Client: The target is a ferritin-like domain-containing protein from a Candidatus Fermentithermobacillaceae bacterium.

Target sequence: MDYTFNEYVEGIRRAIEDECSTSAFYRRLAAMVPGTLCGDIFARAAADEYRHAQMLAALLSHPTPYRTAEASSAAMAICPEDIMRAIDGEFGAICEYAELAAMAPTPRARSVLLSILGDEYGHVRMFILLQETGLCGK

Starting minibinder: MTPQQRMIARWENRVRVLKKFAVTNPELDEIIERSKTASPEEFERLKKEFFRVLAQVLQGISPGEFVEAVEPAIARAQAQ

Co-folded model of the target and the binder:
Amino acid sequence: MDYTFNEYVEGIRRAIEDECSTSAFYRRLAAMVPGTLCGDIFARAAADEYRHAQMLAALLSHPTPYRTAEASSAAMAICPEDIMRAIDGEFGAICEYAELAAMAPTPRARSVLLSILGDEYGHVRMFILLQETGLCGK
Amino acid sequence: MTPQQRMIARWENRVRVLKKFAVTNPELDEIIERSKTASPEEFERLKKEFFRVLAQVLQGISPGEFVEAVEPAIARAQAQ
């Protein structure tokens, strides 16, 4: 196994952990505003992040880690700082997946990584829109 | 490093990656430079502006177009 392949495998492992953590974070945000469009958007993003963890784990023939988000008390709003944290995380993910795709050992792995990148790009745009419209609260 | 300095460093690295794929706007670099000397209060305003400019950059390209732009650049980089 060469140096580049080792770096790739470690990058995928970190990405799996990040996806699971981000999924749990988005589930917590969705639980703060249940029954709202904002809540539905974060719930969908949480499901996407978990599906990404499954896709990445499959690239390594690993079982997918599971992380249950602790239930949150319902609230009237998600604070702007949490939305900014989500945007910052998704921006980082776009960059990380582009770099991982450049290290991918096969066209199949590259295709999977670019598919995930596209989803994260969609998340960034959606979360910026949520912040600009104030849809998630005051 | 402070939390502000760490965030600025992350922004620099990420903008560098976007530049590899010709997805950039010089205002992002300008905000990064101003942030390096900003007070905590000023930095809070600059964060909002950074993400507003980022939204403008990303709104100019659909997710599918961004992936299509990235793929050839990756292929060129792998051939080197």

Consultant: Every structure and binding outcome discussed here is a computational prediction, not a measurement.

Client: Would I regret ordering tryptophan in place of the binder's Leu58?

Consultant: Probably; predicted binding gets worse. Leucine rests against the target's Tyr121, Val124 and Arg125, and its backbone hydrogen-bonds to Tyr121. With tryptophan, no reliable binding arrangement emerges, perhaps because the large ring does not fit.

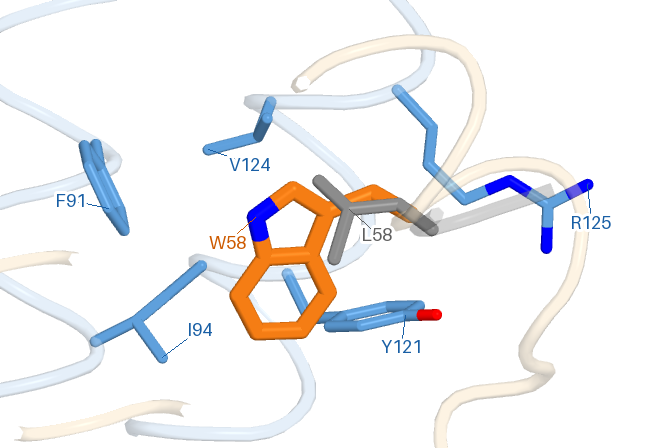
Tryptophan (orange) in place of Leu58 (gray), overlaid on the parent's pose, with target Phe91, Ile94, Tyr121, Val124 and Arg125 in blue. Dashes in these pictures mark polar contacts in a single prediction; some don't hold up in repeat predictions, and the text doesn't count them.

Client: If built, would a candidate with valine in place of Ile8 beat the parent sequence?

Consultant: Most likely, yes; predicted binding improves. Neither residue at this position in the binder's first helix touches the target consistently, so contacts do not explain the gain. Val8 joins the parent sequence.

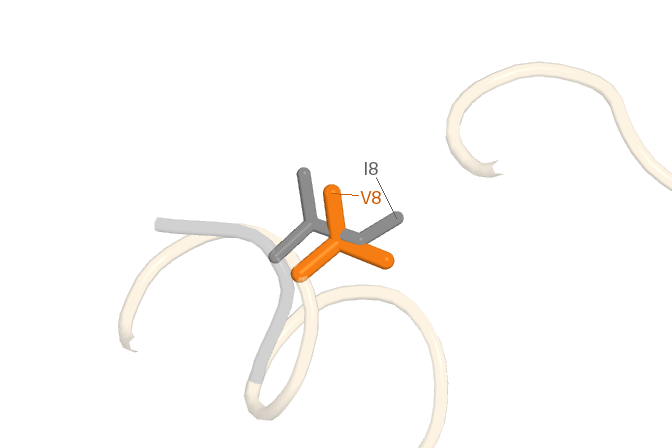
Valine in place of Ile8, with no target residue close enough to draw.

Client: Predict how serine in place of Lys47 affects complex formation.

Consultant: It is predicted to be strongly favoured, and Ser47 is kept. Lysine, in the third helix, lies against target Met84, whereas serine has no lasting contact. Binder Met7 and Arg10 now reach Met84, and Arg10 gains a salt bridge to target Glu81, while binder Arg14 leaves target Gly92, Cys95 and the Asp88 backbone. Removing the long lysine may let the first helix settle differently.

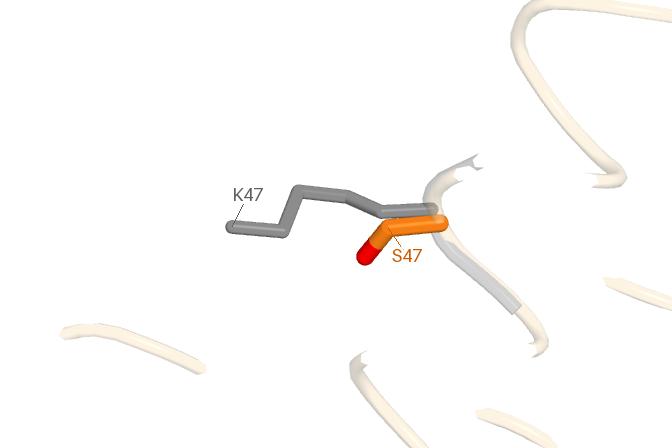
Serine in place of Lys47, with the old binder overlaid on the new pose and no target residue near enough to draw.

Client: Does leucine in place of Gln59 bind more tightly or more loosely than the parent sequence?

Consultant: More loosely, by prediction. Leucine keeps the backbone hydrogen bond to target Arg125 and adds contact with target Leu129. However, binder Leu58 stops packing against Arg125, and binder Arg14 loses target Met84 and Gln131. Those losses may outweigh the new hydrophobic contact.

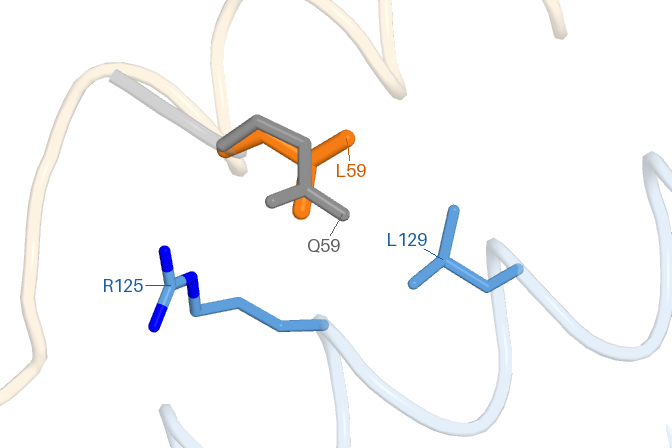
Leucine in place of Gln59, beside target Arg125 and Leu129.

Client: Is leucine in place of Val67 a replacement I'd regret?

Consultant: Not really; predicted binding is about the same. Valine, in the fourth helix, only grazes target Leu114, Leu117 and Gly118. The longer leucine sits against the latter two without evident benefit, so Val67 stays.

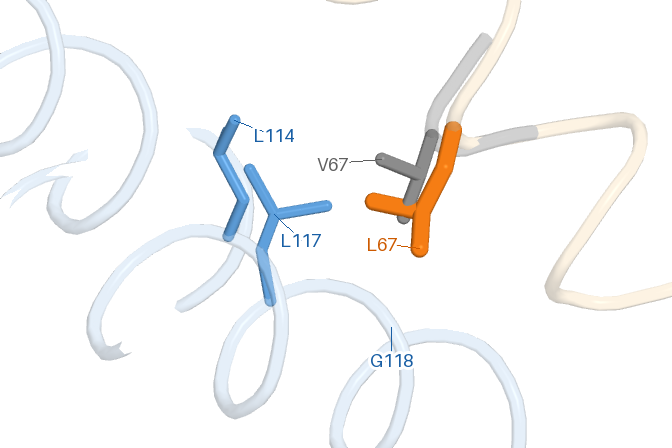
Leucine in place of Val67, beside target Leu114, Leu117 and Gly118.

Client: Would valine in place of Ile61 outdo the parent sequence?

Consultant: Probably not; they are predicted to be even. Both branched residues in this loop touch target Tyr121 and hydrogen-bond to it through the backbone. Valine adds a backbone bond to target Arg125, but Ile61 is retained.

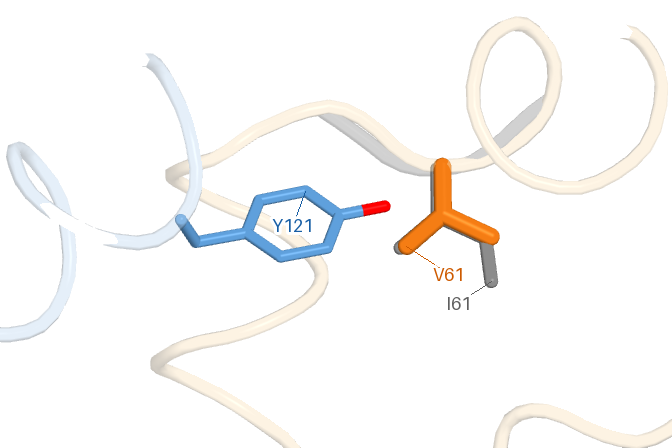
Valine in place of Ile61, beside target Tyr121.

Client: What does valine in place of Leu18 do to complex formation?

Consultant: It is predicted to be strongly disfavoured. Both residues touch target Phe91, but with valine, binder Arg10 loses target Met84 and binder Arg14 loses its hydrogen bond to target Gln131. Leucine's extra reach may hold the first helix where those contacts can form.

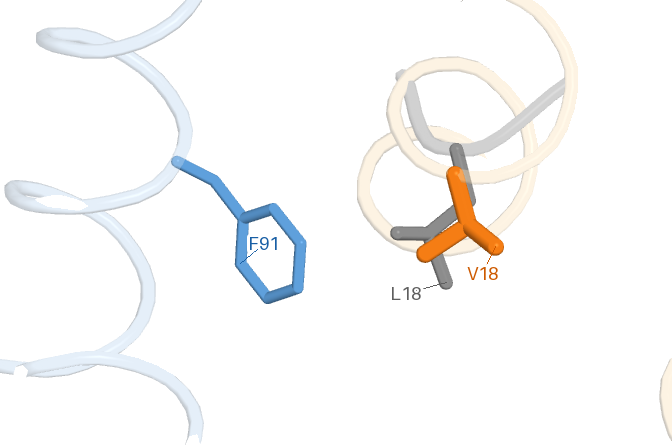
Valine in place of Leu18, beside target Phe91.

Client: Is binding tighter or looser with aspartate in place of Arg10?

Consultant: Far looser, as modelled. Arginine forms salt bridges with target Glu81 and Asp88 and lies against target Met84. Aspartate instead puts a negative charge near Asp88, probably repelling it, and binder Met7 and Arg14 also lose Met84.

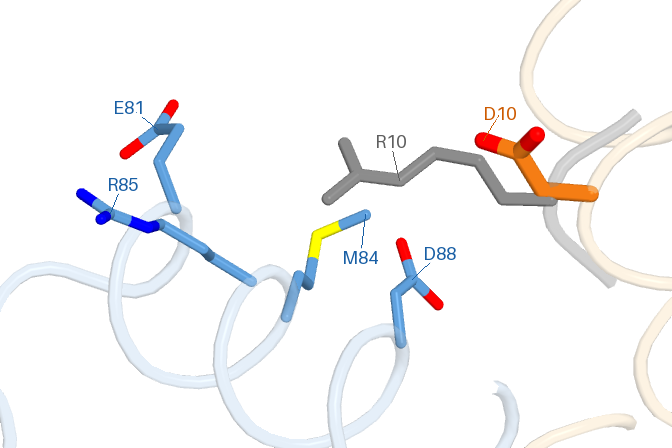
Aspartate in place of Arg10, near target Glu81, Met84, Arg85 and Asp88.

Client: Would I regret asparagine in place of Leu58?

Consultant: Not really; expected binding is essentially unchanged. Asparagine gives up packing against target Arg125 and Ile128, but still touches target Tyr121 and hydrogen-bonds to it. Binder Gln59 gains a bond to the Arg125 backbone, while binder Ile61 loses its bond to Tyr121. These exchanges may balance out. Leu58 stays.

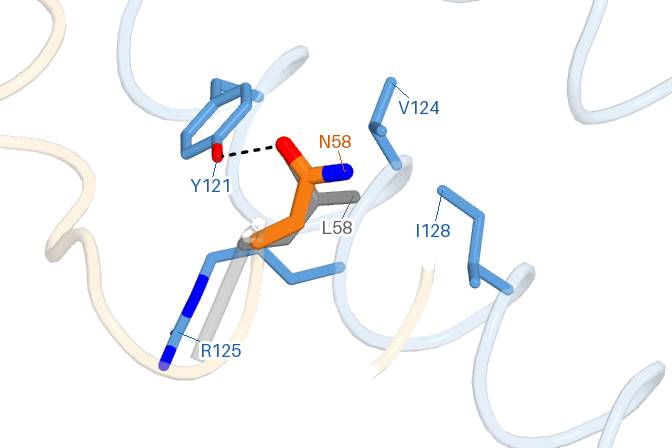
Asparagine in place of Leu58, among target Tyr121, Val124, Arg125 and Ile128.

Client: Would a candidate with glutamine in place of Leu58 beat the parent sequence?

Consultant: Probably not; it is predicted to fall far short. Leucine nestles against target Tyr121, Arg125 and Ile128, but this candidate cannot be placed on the target with confidence. Since asparagine is tolerated, polarity alone is an unlikely cause. Shape may matter more: leucine and asparagine branch at the same point, while glutamine and tryptophan extend farther.

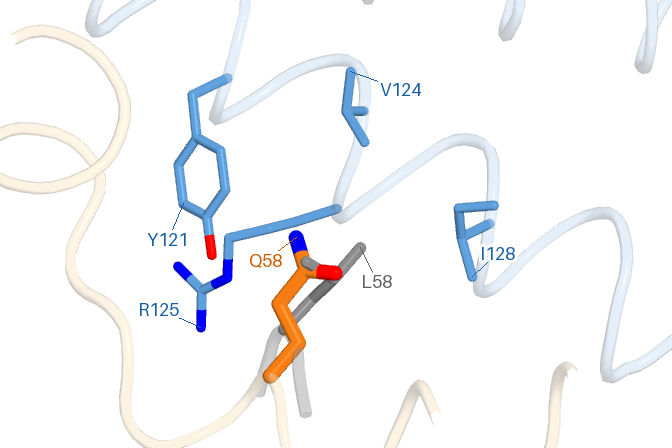
Glutamine in place of Leu58, overlaid on the parent's pose, with target Tyr121, Val124, Arg125 and Ile128.

Client: Predict the effect of tryptophan in place of Arg14.

Consultant: Complex formation is predicted to be favoured, and Trp14 enters the parent sequence. Arginine lies along target Met84, Ile87 and Phe91, with a salt bridge to target Asp88 and a hydrogen bond to target Gln131. Tryptophan keeps that packing, adds target Ile128 and hydrogen-bonds to Asp88. Binder Phe51 also gains Met84 and Ile128, and binder Arg10 settles against Asp88. A broad ring with a hydrogen-bond donor seems to suit this hydrophobic patch and its acidic edge.

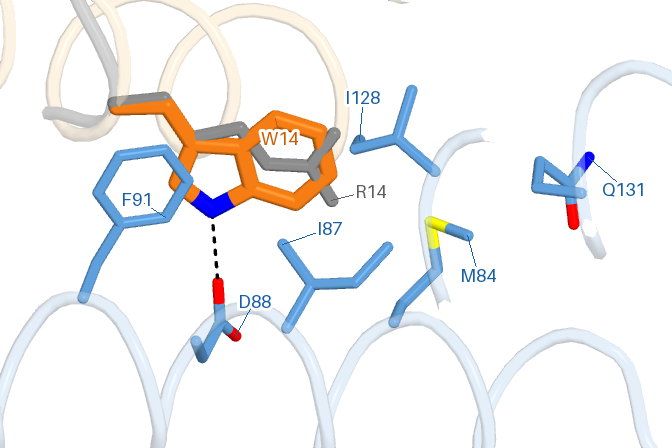
Tryptophan in place of Arg14, among target Met84, Ile87, Asp88, Phe91, Ile128 and Gln131.

Client: Does tyrosine in place of Arg10 tighten or loosen binding?

Consultant: Neither; it is predicted to bind about as well. The salt bridges to target Glu81 and Asp88 disappear, but tyrosine hydrogen-bonds to Glu81 and still covers target Met84 and Asp88. Binder Asn13 also gains a hydrogen bond to Asp88. Positive charge therefore seems dispensable here, though Arg10 stays.

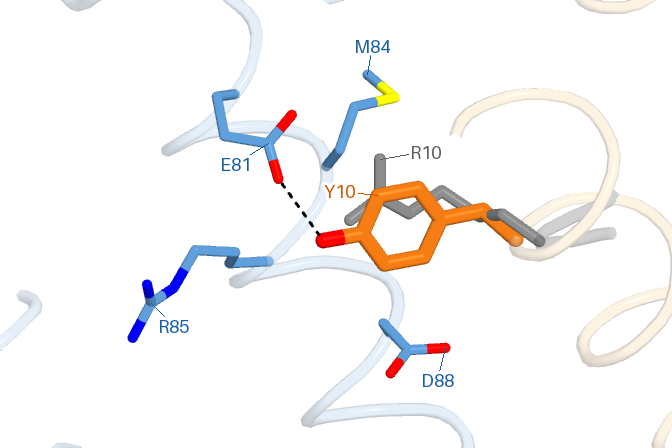
Tyrosine in place of Arg10, near target Glu81, Met84, Arg85 and Asp88.

Client: Would I regret ordering alanine in place of Glu71?

Consultant: Not really; computed binding holds level. Glutamate touches target Leu114 and alanine has no persistent contact, suggesting that this interaction contributes little. Glu71 remains.

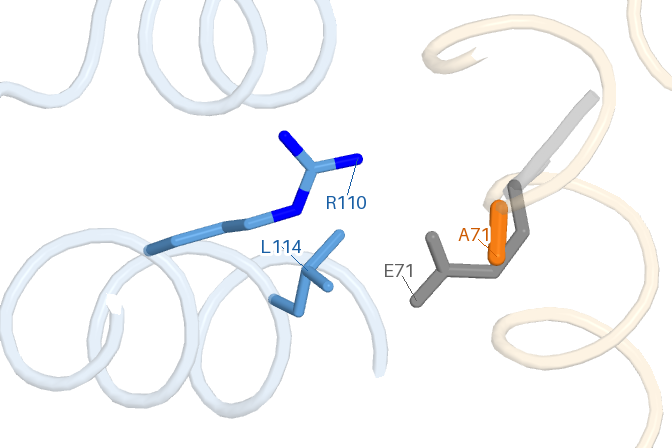
Alanine in place of Glu71, near target Arg110 and Leu114.

Client: If built, would a candidate with lysine in place of Trp14 beat the parent sequence?

Consultant: Probably not; predicted binding is far worse. Lysine forms a salt bridge with target Asp88 and touches target Phe91, but loses tryptophan's contacts with target Met84, Ile87 and Ile128. The binder shifts, and its Arg10 loses target Glu81 and Met84. A slender charged chain apparently cannot cover this patch as tryptophan, or even arginine, does.

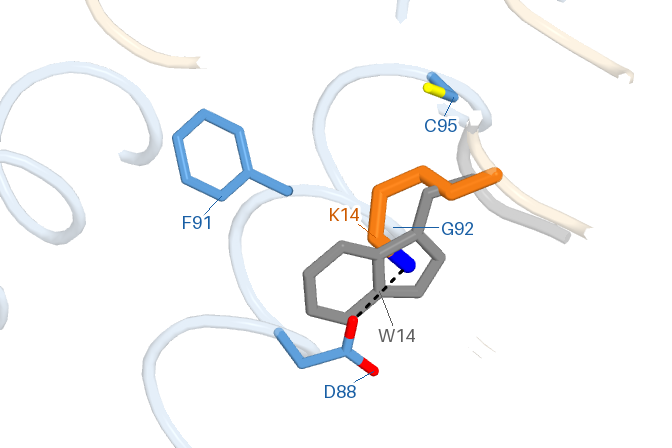
Lysine in place of Trp14, with the old binder overlaid on the new pose, near target Asp88, Phe91, Gly92 and Cys95.

Client: How does arginine in place of Ile61 affect complex formation?

Consultant: It is predicted to make little difference, so Ile61 stays. Packing against target Tyr121 is lost, but the backbone hydrogen bond to it survives. As with valine, the side chain seems to matter little.

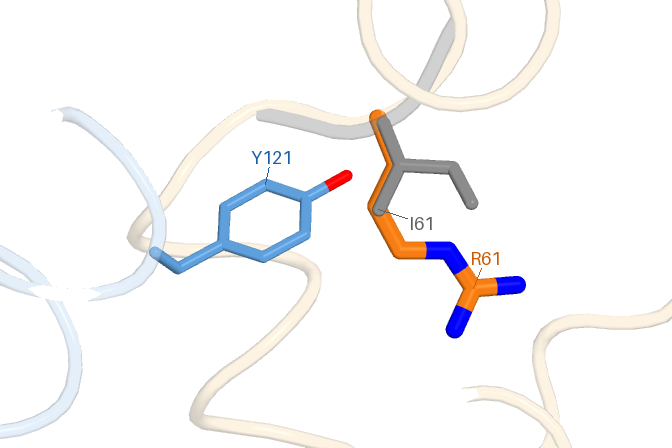
Arginine in place of Ile61, beside target Tyr121.

Client: Is binding tighter or looser with alanine in place of Gly60?

Consultant: Neither, by prediction. Both residues lack a stable target contact at this end of the third helix, and Gly60 remains.

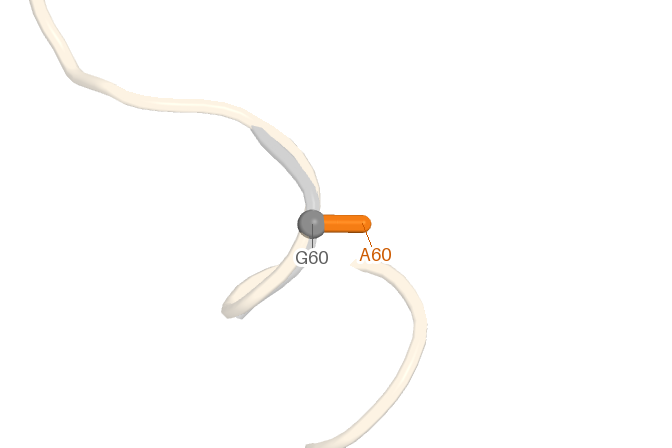
Alanine in place of Gly60, with no target residue close enough to draw.

Client: Is methionine in place of Lys20 something I'd regret?

Consultant: Not really; modelled binding is about equal. Neither residue engages the target steadily in the current pose. Binder Gln78 loses contact with target Ala102 at no apparent cost, and Lys20 stays.

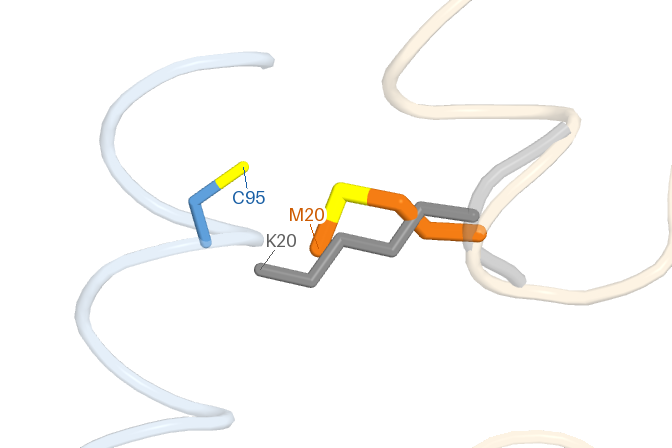
Methionine in place of Lys20, near target Cys95.

Client: Which candidate is best overall?

Consultant: The one with valine in place of Ile8, serine in place of Lys47 and tryptophan in place of Arg14. It is predicted to bind far better than the start, with a confidently modelled interface.

Final sequence: MTPQQRMVARWENWVRVLKKFAVTNPELDEIIERSKTASPEEFERLSKEFFRVLAQVLQGISPGEFVEAVEPAIARAQAQ

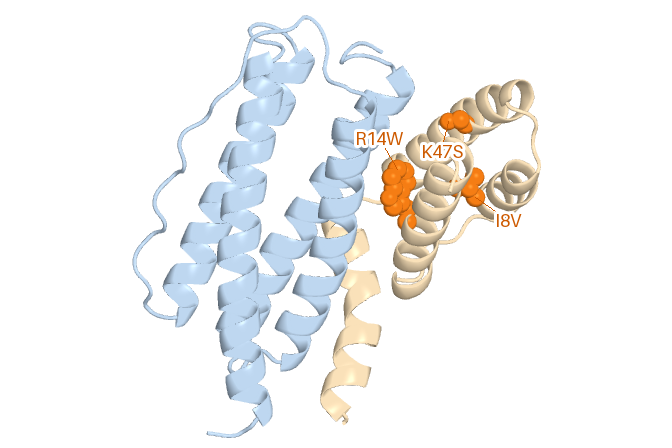
The final complex, with the target pale blue, the binder pale orange and side chains that differ from the start as orange spheres.

Client: What does this target want from a binder?

Consultant: On the binder's first helix, the predictions favour tryptophan at 14, spanning target Met84, Ile87, Phe91 and Ile128, and leucine at 18 against Phe91. Position 10 suits arginine or tyrosine, which can cover Met84 while bonding to the acidic residues nearby. Position 58 suits the compact shape of leucine or asparagine beside target Tyr121. Serine at 47 and valine at 8 help without steady contacts of their own. Binder Phe21, Phe51, Phe66 and Ile74 extend the hydrophobic interface, though no replacement tests them.

The predictions argue against aspartate at binder position 10, lysine at 14, valine at 18, tryptophan or glutamine at 58, and leucine at 59. Positions 20, 60, 61, 67 and 71 tolerate the replacements tried, with no predicted gain.